Engineer: The target is an ArsR family transcriptional regulator from an unclassified Streptomyces.

Target sequence: MALLIGTGRARIMRALEMPKTTTAVAQSLGLAKSTVSQHLVVLTSAGIVWRQRLGGRVFYQLDHSGFALLEQLGD

Starting minibinder: SKEGKRLAKKFAKDPKAFKRFLRKAFKEALRLRKKDPKKLRKLARKIARISVANPRLFYLFRKGAGKELSKEEADEFIDLVIEEIEKEMQ

A model of the two together, with the target as the first chain:
């Protein structure tokens, strides 16, 4: 699965088991916010990640397909 | 939390029970919204503790909220639960 989606996106998916902002993902992974944002655009467009503006912040979390993919990775 | 972990394990094995819990929680959230914000936050914290123990249950919660509540009601309640998740994970 990491070969199909890339190592950076796989790390972001694991971070998004719980809902997080772009900043929180970037901080947890030690990545630049711009790098995380680029991955989130792709993951959201693919339907792997849910995105919602809530209370003035934007949150992300794995959608159904994201949880399914992560389960097949075993981590 | 110990209670959150026990409830998450129970609901993971019985998704219909979780859906019943959520339907009651959504009705109660609408009632408490106007009458008792402190009790509303306590309800959100219970869902947050379950969610921290099993993130798939949070996914089911936000899907159920979107189905059972108006967009504004769902977004507000989801935001409150996320605030409690953030506190729980500190």
């Amino acid at each position: 699965m990491a070969l199909l989606i890339g190592t950076g996106r796989a790390r972001i998916m694991r971070a998004l088991e719980m809902p997080k902002t772009t900043t929180a993902v970037a901080q947890s992974l030690g990545l630049a916010k711009s790098t995380v944002s680029q991955h989130l655009v792709v993951l959201t467009s693919a339907g792997i990640v849910w995105r919602q503006r809530l209370g003035g912040r934007v949150f992300y979390q794995l959608d159904h397909s994201g949880f399914a993919l992560l389960e097949q990775l075993g981590d | 939390s110990k209670e959150g972990k026990r409830l998450a394990k129970k609901f993971a094995k019985d998704p219909k029970a979780f859906k019943r819990f959520l339907r009651k929680a959504f009705k109660e959230a609408l009632r408490l919204r106007k009458k008792d914000p402190k009790k509303l936050r306590k309800l959100a914290r219970k869902i947050a503790r379950i969610s921290v123990a099993n993130p798939r249950l949070f996914y089911l919660f936000r899907k159920g909220a979107g189905k059972e509540l108006s967009k504004e009601e769902a977004d507000e309640f989801i935001d409150l639960v996320i605030e409690e998740i953030e506190k729980e994970m500190q």

Analyst: All structures and changes in binding here are computed, and none is confirmed by measurement.

Engineer: The first mutant changes binder tyrosine 59 to arginine, in helix 4. The tyrosine rests against target Asp63, His64 and Phe67. Is this predicted to strengthen or weaken binding?

Analyst: To weaken it greatly. No reliable bound arrangement emerges, so there are no new contacts to explain the loss.

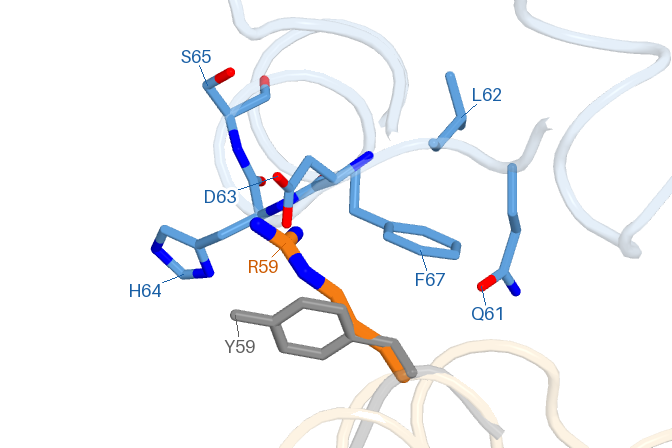
Tyrosine 59 to arginine, overlaid on the baseline pose near target Asp63, His64 and Phe67, with the old side chain gray, the new one orange and target residues blue. Dashes in these pictures mark polar contacts in a single prediction; a bond that most other predictions lack is treated as absent in the text.

Engineer: Binder Val52, in helix 3, grazes target Met18. Does valine 52 to alanine weaken or strengthen the association?

Analyst: Neither, in the prediction. Alanine still grazes Met18, though binder Met89 stops packing there. Valine's extra bulk seems to contribute little.

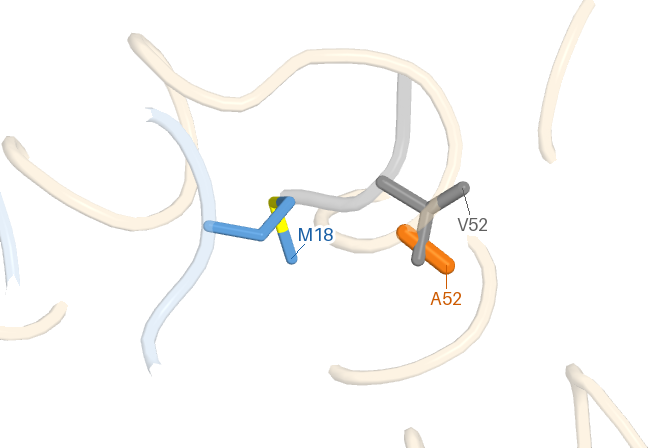
Valine 52 to alanine, beside target Met18.

Engineer: Binder Glu83, in helix 5, has no lasting target contact. Should glutamate 83 to leucine bind worse than the baseline?

Analyst: No, it is expected to bind about the same. Leucine only brushes target Arg57, probably burying too little surface to matter. Binder Met89 again loses its packing on target Met18.

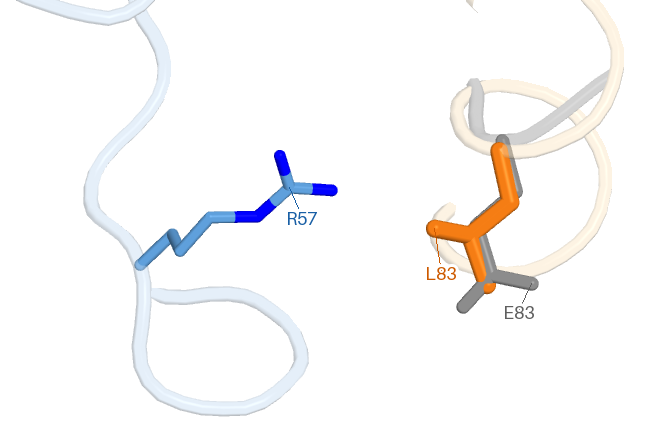
Glutamate 83 to leucine, beside target Arg57.

Engineer: Binder Arg62, in helix 4, lies against target Trp50, hydrogen-bonds to Gln61 and the Leu62 backbone, and forms a salt bridge with Asp63. How does arginine 62 to lysine rank?

Analyst: Below the baseline in predicted binding. Lysine keeps Trp50 but trades the polar network for a hydrogen bond to target Gln52. Binder Tyr59 gains contacts with target Trp50 and Asp63, and binder Asp75 with Gln52, without making up the loss. Charge alone seems insufficient, as arginine's flat guanidinium group can serve several partners at once.

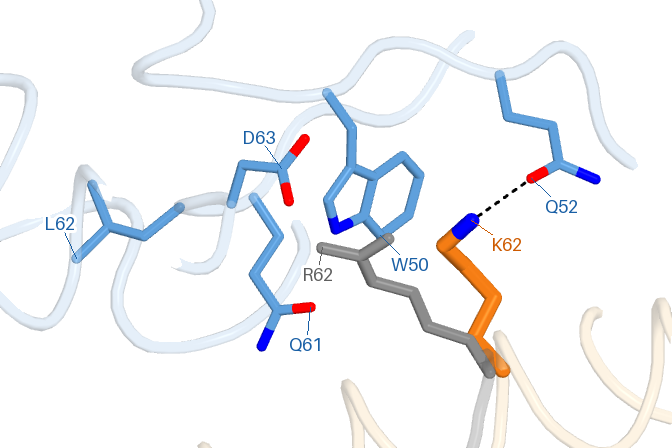
Arginine 62 to lysine, among target Trp50, Gln52, Gln61, Leu62 and Asp63.

Engineer: Binder Ile78, in helix 5, packs against target Leu54. Is isoleucine 78 to methionine worth pursuing?

Analyst: No, it is predicted to bind worse. Methionine still meets Leu54, so the contacts don't explain it. A stiffer, branched side chain may simply fit better.

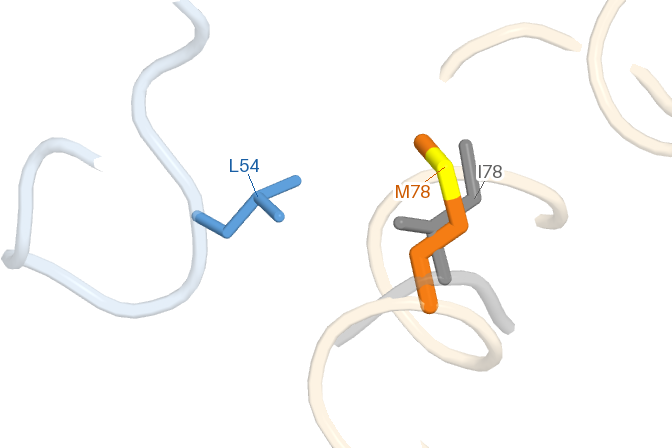
Isoleucine 78 to methionine, beside target Leu54.

Engineer: The next mutant combines phenylalanine 58 to glutamate, arginine 62 to phenylalanine and isoleucine 82 to glutamate. Binder Phe58 touches target Pro19 and Gln61, Arg62 holds its polar network, and Ile82 touches target Pro19 and Phe59. Would these edits tighten the grip?

Analyst: No, the predicted grip is far weaker, and the binder finds no dependable placement. Putting charges on a nonpolar patch and removing arginine's hydrogen bonds could both hurt, but no single edit can be blamed.

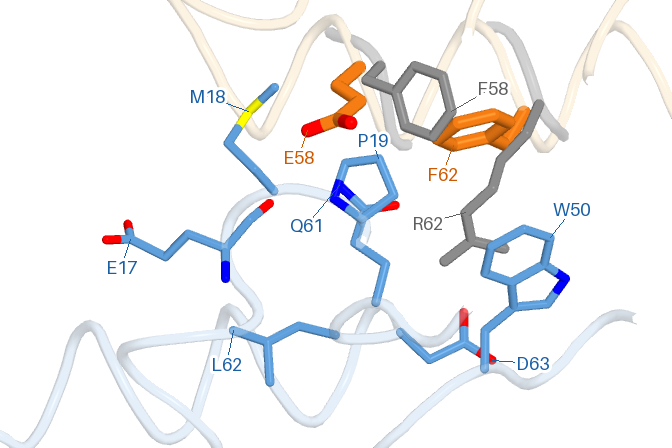
Arginine 62 to phenylalanine and phenylalanine 58 to glutamate, overlaid on the baseline pose near target Pro19, Trp50, Gln61 and Asp63.

Engineer: Binder Ser51, in helix 3, only skims target Met18. Is serine 51 to glutamate predicted to help or hurt binding?

Analyst: To hurt it. Glutamate also skims Met18, but binder Pro55 loses its backbone hydrogen bond to target Gln61. The larger, charged side chain may disturb how nearby helix 4 sits.

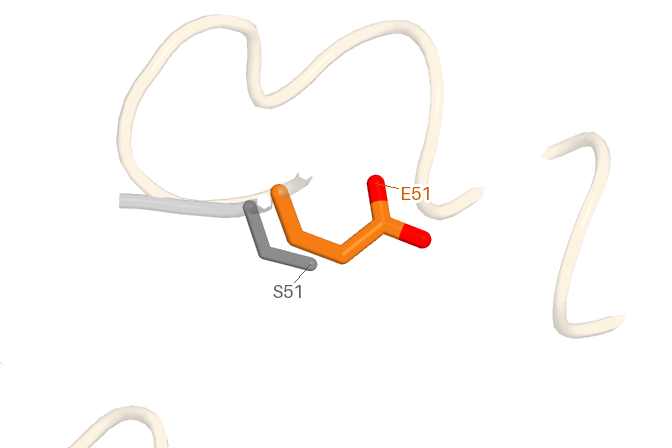
Serine 51 to glutamate, with no target residue close enough to be drawn.

Engineer: Back to binder Arg62, which engages target Trp50, Gln61, Leu62 and Asp63. What does arginine 62 to tyrosine do to the association?

Analyst: It weakens it sharply in the prediction, leaving no trustworthy pose. As with lysine, the likely problem is losing arginine's combination of charge and hydrogen-bond donors.

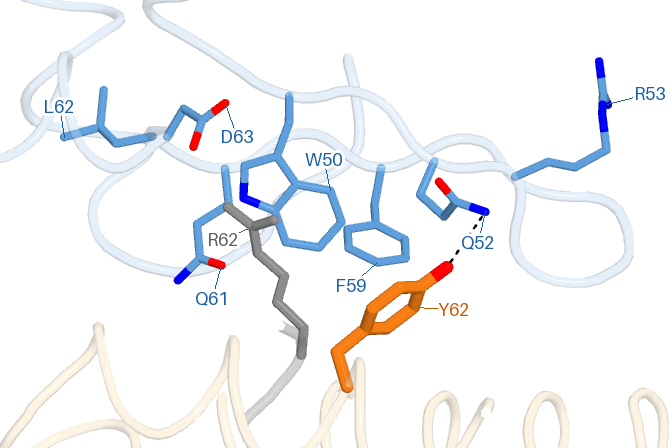
Arginine 62 to tyrosine, near target Trp50, Gln61, Leu62 and Asp63.

Engineer: Binder Asp79, in helix 5, sits against target Leu54. Should we expect aspartate 79 to glutamate to bind worse?

Analyst: No, it is predicted to bind better, and it becomes the baseline. Glutamate touches the same leucine, and its extra methylene may cover it better while holding the charge farther away. That is tentative, since binder Pro55 also loses target Phe67, and binder Arg56 its salt bridge to target Glu71.

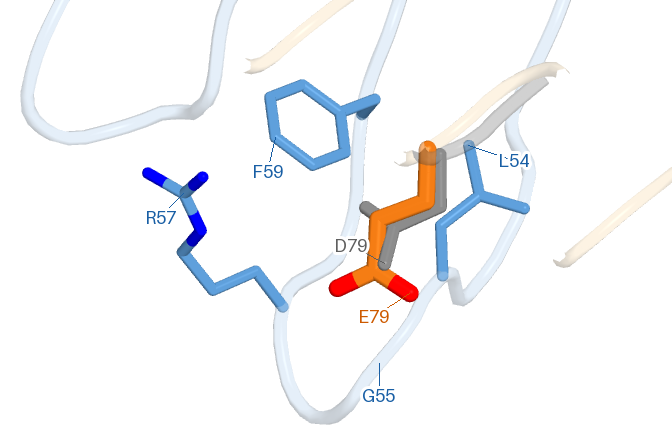
Aspartate 79 to glutamate, near target Leu54, Gly55, Arg57 and Phe59.

Engineer: In this baseline, binder Met89, at the end of helix 5, hardly reaches target Met18. Where does methionine 89 to glutamine rank?

Analyst: Level with the baseline in computed binding. Glutamine makes the same glancing contact, which suggests a tolerant edge position.

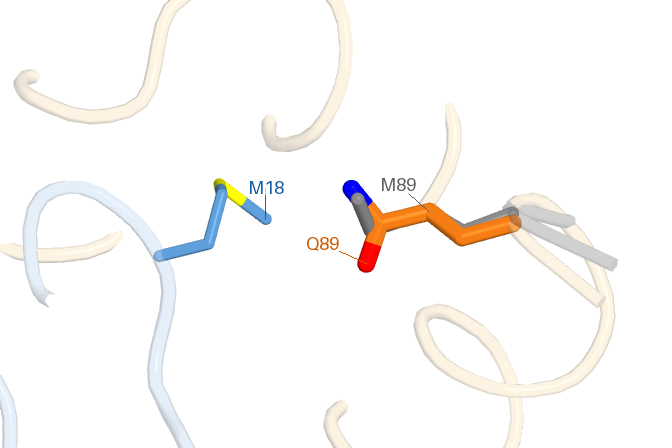
Methionine 89 to glutamine, beside target Met18.

Engineer: Binder Pro55, in helix 4, nestles against target Glu17 and Met18, and its backbone hydrogen-bonds to Gln61. Is proline 55 to asparagine worth keeping?

Analyst: No, predicted binding is far worse. Asparagine keeps Glu17 and Met18 but loses the hydrogen bond, although binder Arg56 regains target Glu71. Proline's rigid ring probably holds the backbone in position for that bond.

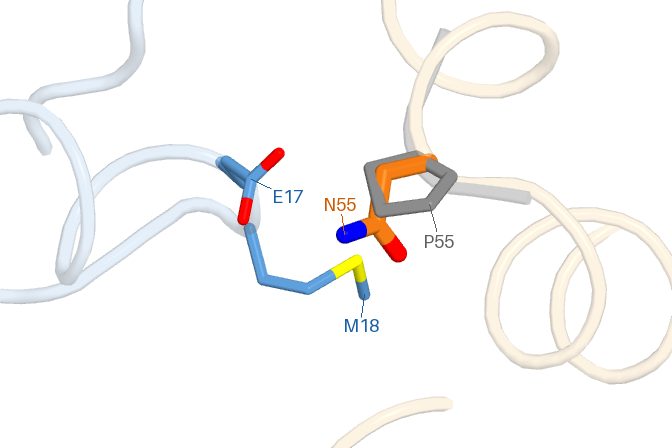
Asparagine replacing proline 55, beside target Glu17 and Met18.

Engineer: With the same Pro55 contacts at stake, would proline 55 to isoleucine strengthen the grip?

Analyst: No, the modelled grip is much weaker. The binder shifts, and isoleucine lands on target Pro19, Gln61 and Phe67 without the backbone hydrogen bond. Binder Arg62 loses its bond to target Leu62, and binder Ile85 leaves target Met18. Polar and nonpolar replacements both fare badly, pointing to proline's shape.

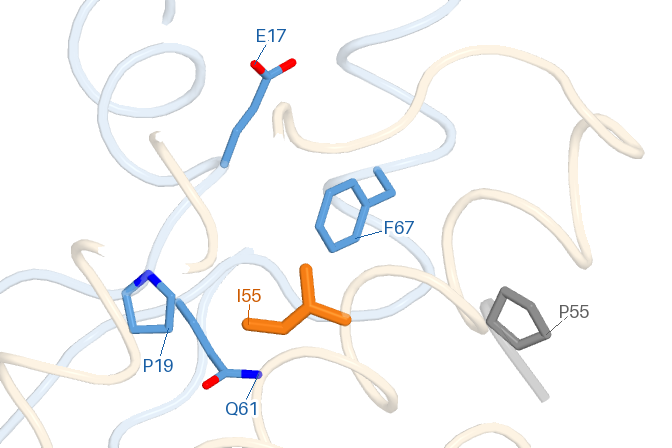
Proline 55 to isoleucine, with the old binder overlaid on the new pose near target Glu17, Pro19, Gln61 and Phe67.

Engineer: Now tyrosine 59 to arginine returns, on the baseline carrying Glu79. The tyrosine still lies on target Asp63, His64 and Phe67. Is binding predicted to strengthen or weaken?

Analyst: To strengthen, and this mutant becomes the baseline. Arginine keeps those neighbours and adds a salt bridge to Asp63. Binder Pro55 regains target Phe67, and binder Arg56 regains target Glu71. The charge pairing plausibly helps here, yet the same edit fares far worse with Asp79. The contacts don't explain that reversal, so the benefit seems conditional.

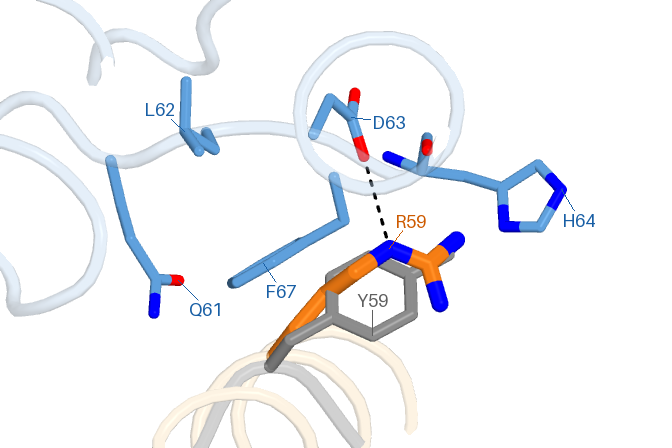
Tyrosine 59 to arginine, near target Asp63, His64 and Phe67.

Engineer: Next come lysine 5 to glutamate, arginine 23 to glutamate and glutamate 79 to leucine together. Binder Lys5 and Arg23, in helices 1 and 2, make no lasting target contact, while Glu79 touches target Leu54. Is the association weaker or stronger?

Analyst: Stronger, by prediction, and all three edits enter the baseline. The new glutamates stay clear of the target, while Leu79 packs against both target Leu54 and Phe59. A nonpolar side chain should suit that patch, but the edits also change the binder's net charge, and none can take the credit alone.

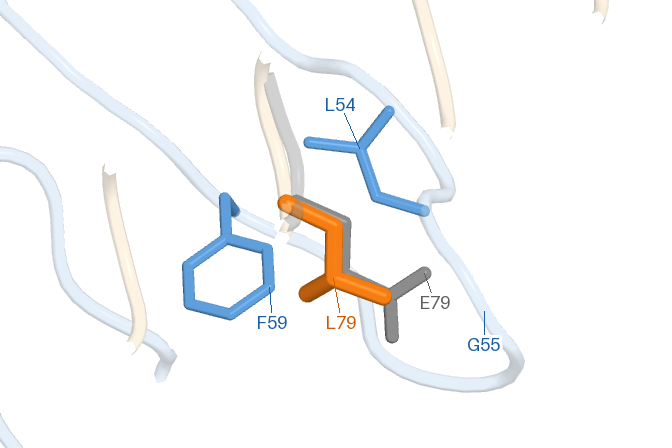
Glutamate 79 to leucine, near target Leu54, Gly55 and Phe59.

Engineer: Binder Met89 now rests on target Met18. Should methionine 89 to asparagine bind worse?

Analyst: No, predicted binding is about unchanged. The shorter asparagine makes no steady contact, so, as with glutamine, this packing appears dispensable.

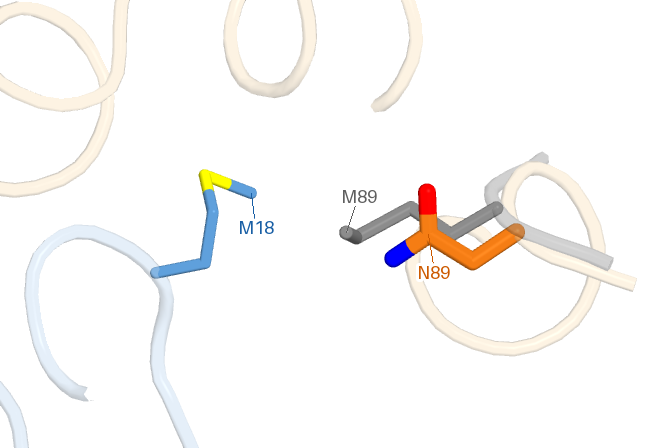
Methionine 89 to asparagine, near target Met18.

Engineer: Binder Glu23 sits clear of the target. How does glutamate 23 to aspartate compare with the baseline?

Analyst: Its predicted binding is level. Aspartate keeps the charge and also stays off the target, so length probably matters little here.

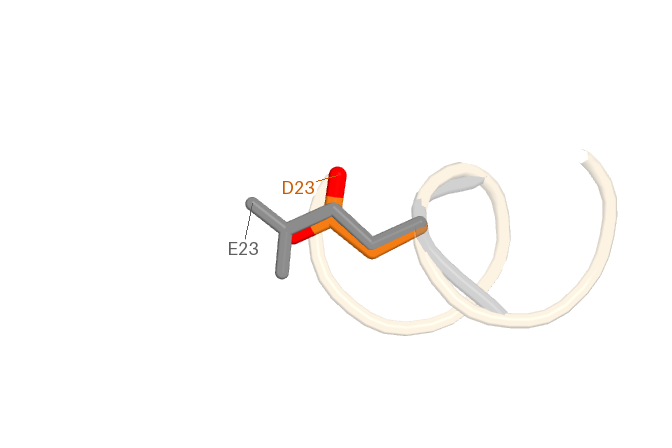
Glutamate 23 to aspartate, with no target residue near enough to be drawn.

Engineer: Binder Arg56, in helix 4, leans on target Phe67 and forms a salt bridge with Glu71. Is arginine 56 to asparagine worth pursuing?

Analyst: Not for binding, which is predicted to stay about the same. Asparagine keeps Phe67, but the Glu71 bridge goes, as does the one between binder Arg59 and target Asp63. Neither seems essential, perhaps because water competes for those charges.

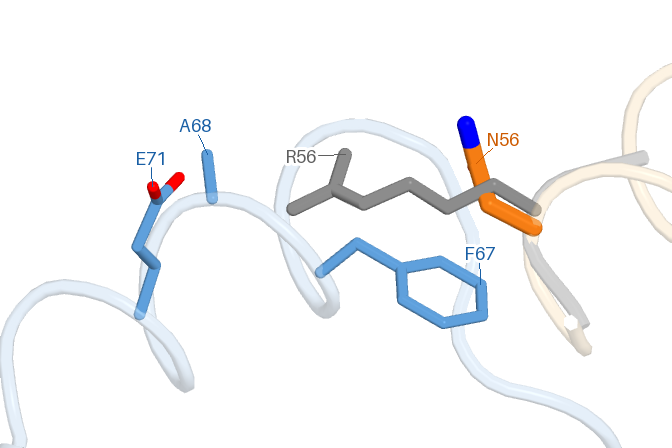
Arginine 56 to asparagine, near target Phe67, Ala68 and Glu71.

Engineer: Which design is best overall?

Analyst: The one carrying lysine 5 to glutamate, arginine 23 to glutamate, tyrosine 59 to arginine and, by way of glutamate, aspartate 79 to leucine. It is predicted to bind far better than the start, with a confidently modelled interface.

Its sequence: SKEGERLAKKFAKDPKAFKRFLEKAFKEALRLRKKDPKKLRKLARKIARISVANPRLFRLFRKGAGKELSKEEADEFILLVIEEIEKEMQ

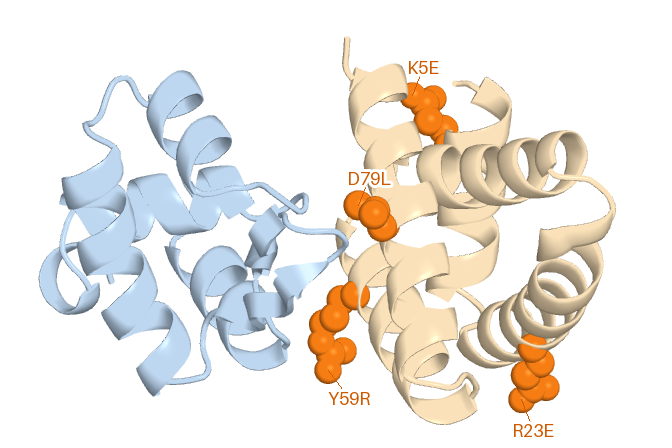
The final complex, with the target pale blue, the binder pale orange and side chains that differ from the start as orange spheres.

Engineer: What does this target want from a binder?

Analyst: In binder helix 4, the predictions favor proline at 55, its backbone bonded to target Gln61, and arginine at 62, spanning target Trp50, Gln61, Leu62 and Asp63. Arginine at 59 suits target Asp63, His64 and Phe67, though its gain appears only after Asp79 is replaced.

They also favor nonpolar cover for target Met18, Pro19, Leu54 and Phe59, supplied by binder Phe58, Ile78, Leu79, Ile82 and Ile85. Of these, only Ile78 has support from a single edit. Binder Asp75 also meets target Leu54, and Glu86 pairs with target Arg57, but neither is varied. Binder positions 23, 52, 56, 83 and 89 tolerate the edits tried.

The predictions argue against replacing binder Pro55 or Arg62, even with lysine for the arginine, and against methionine at 78 or glutamate at 51. Charges at 58 and 82 look risky, though they appear only in a combined mutant.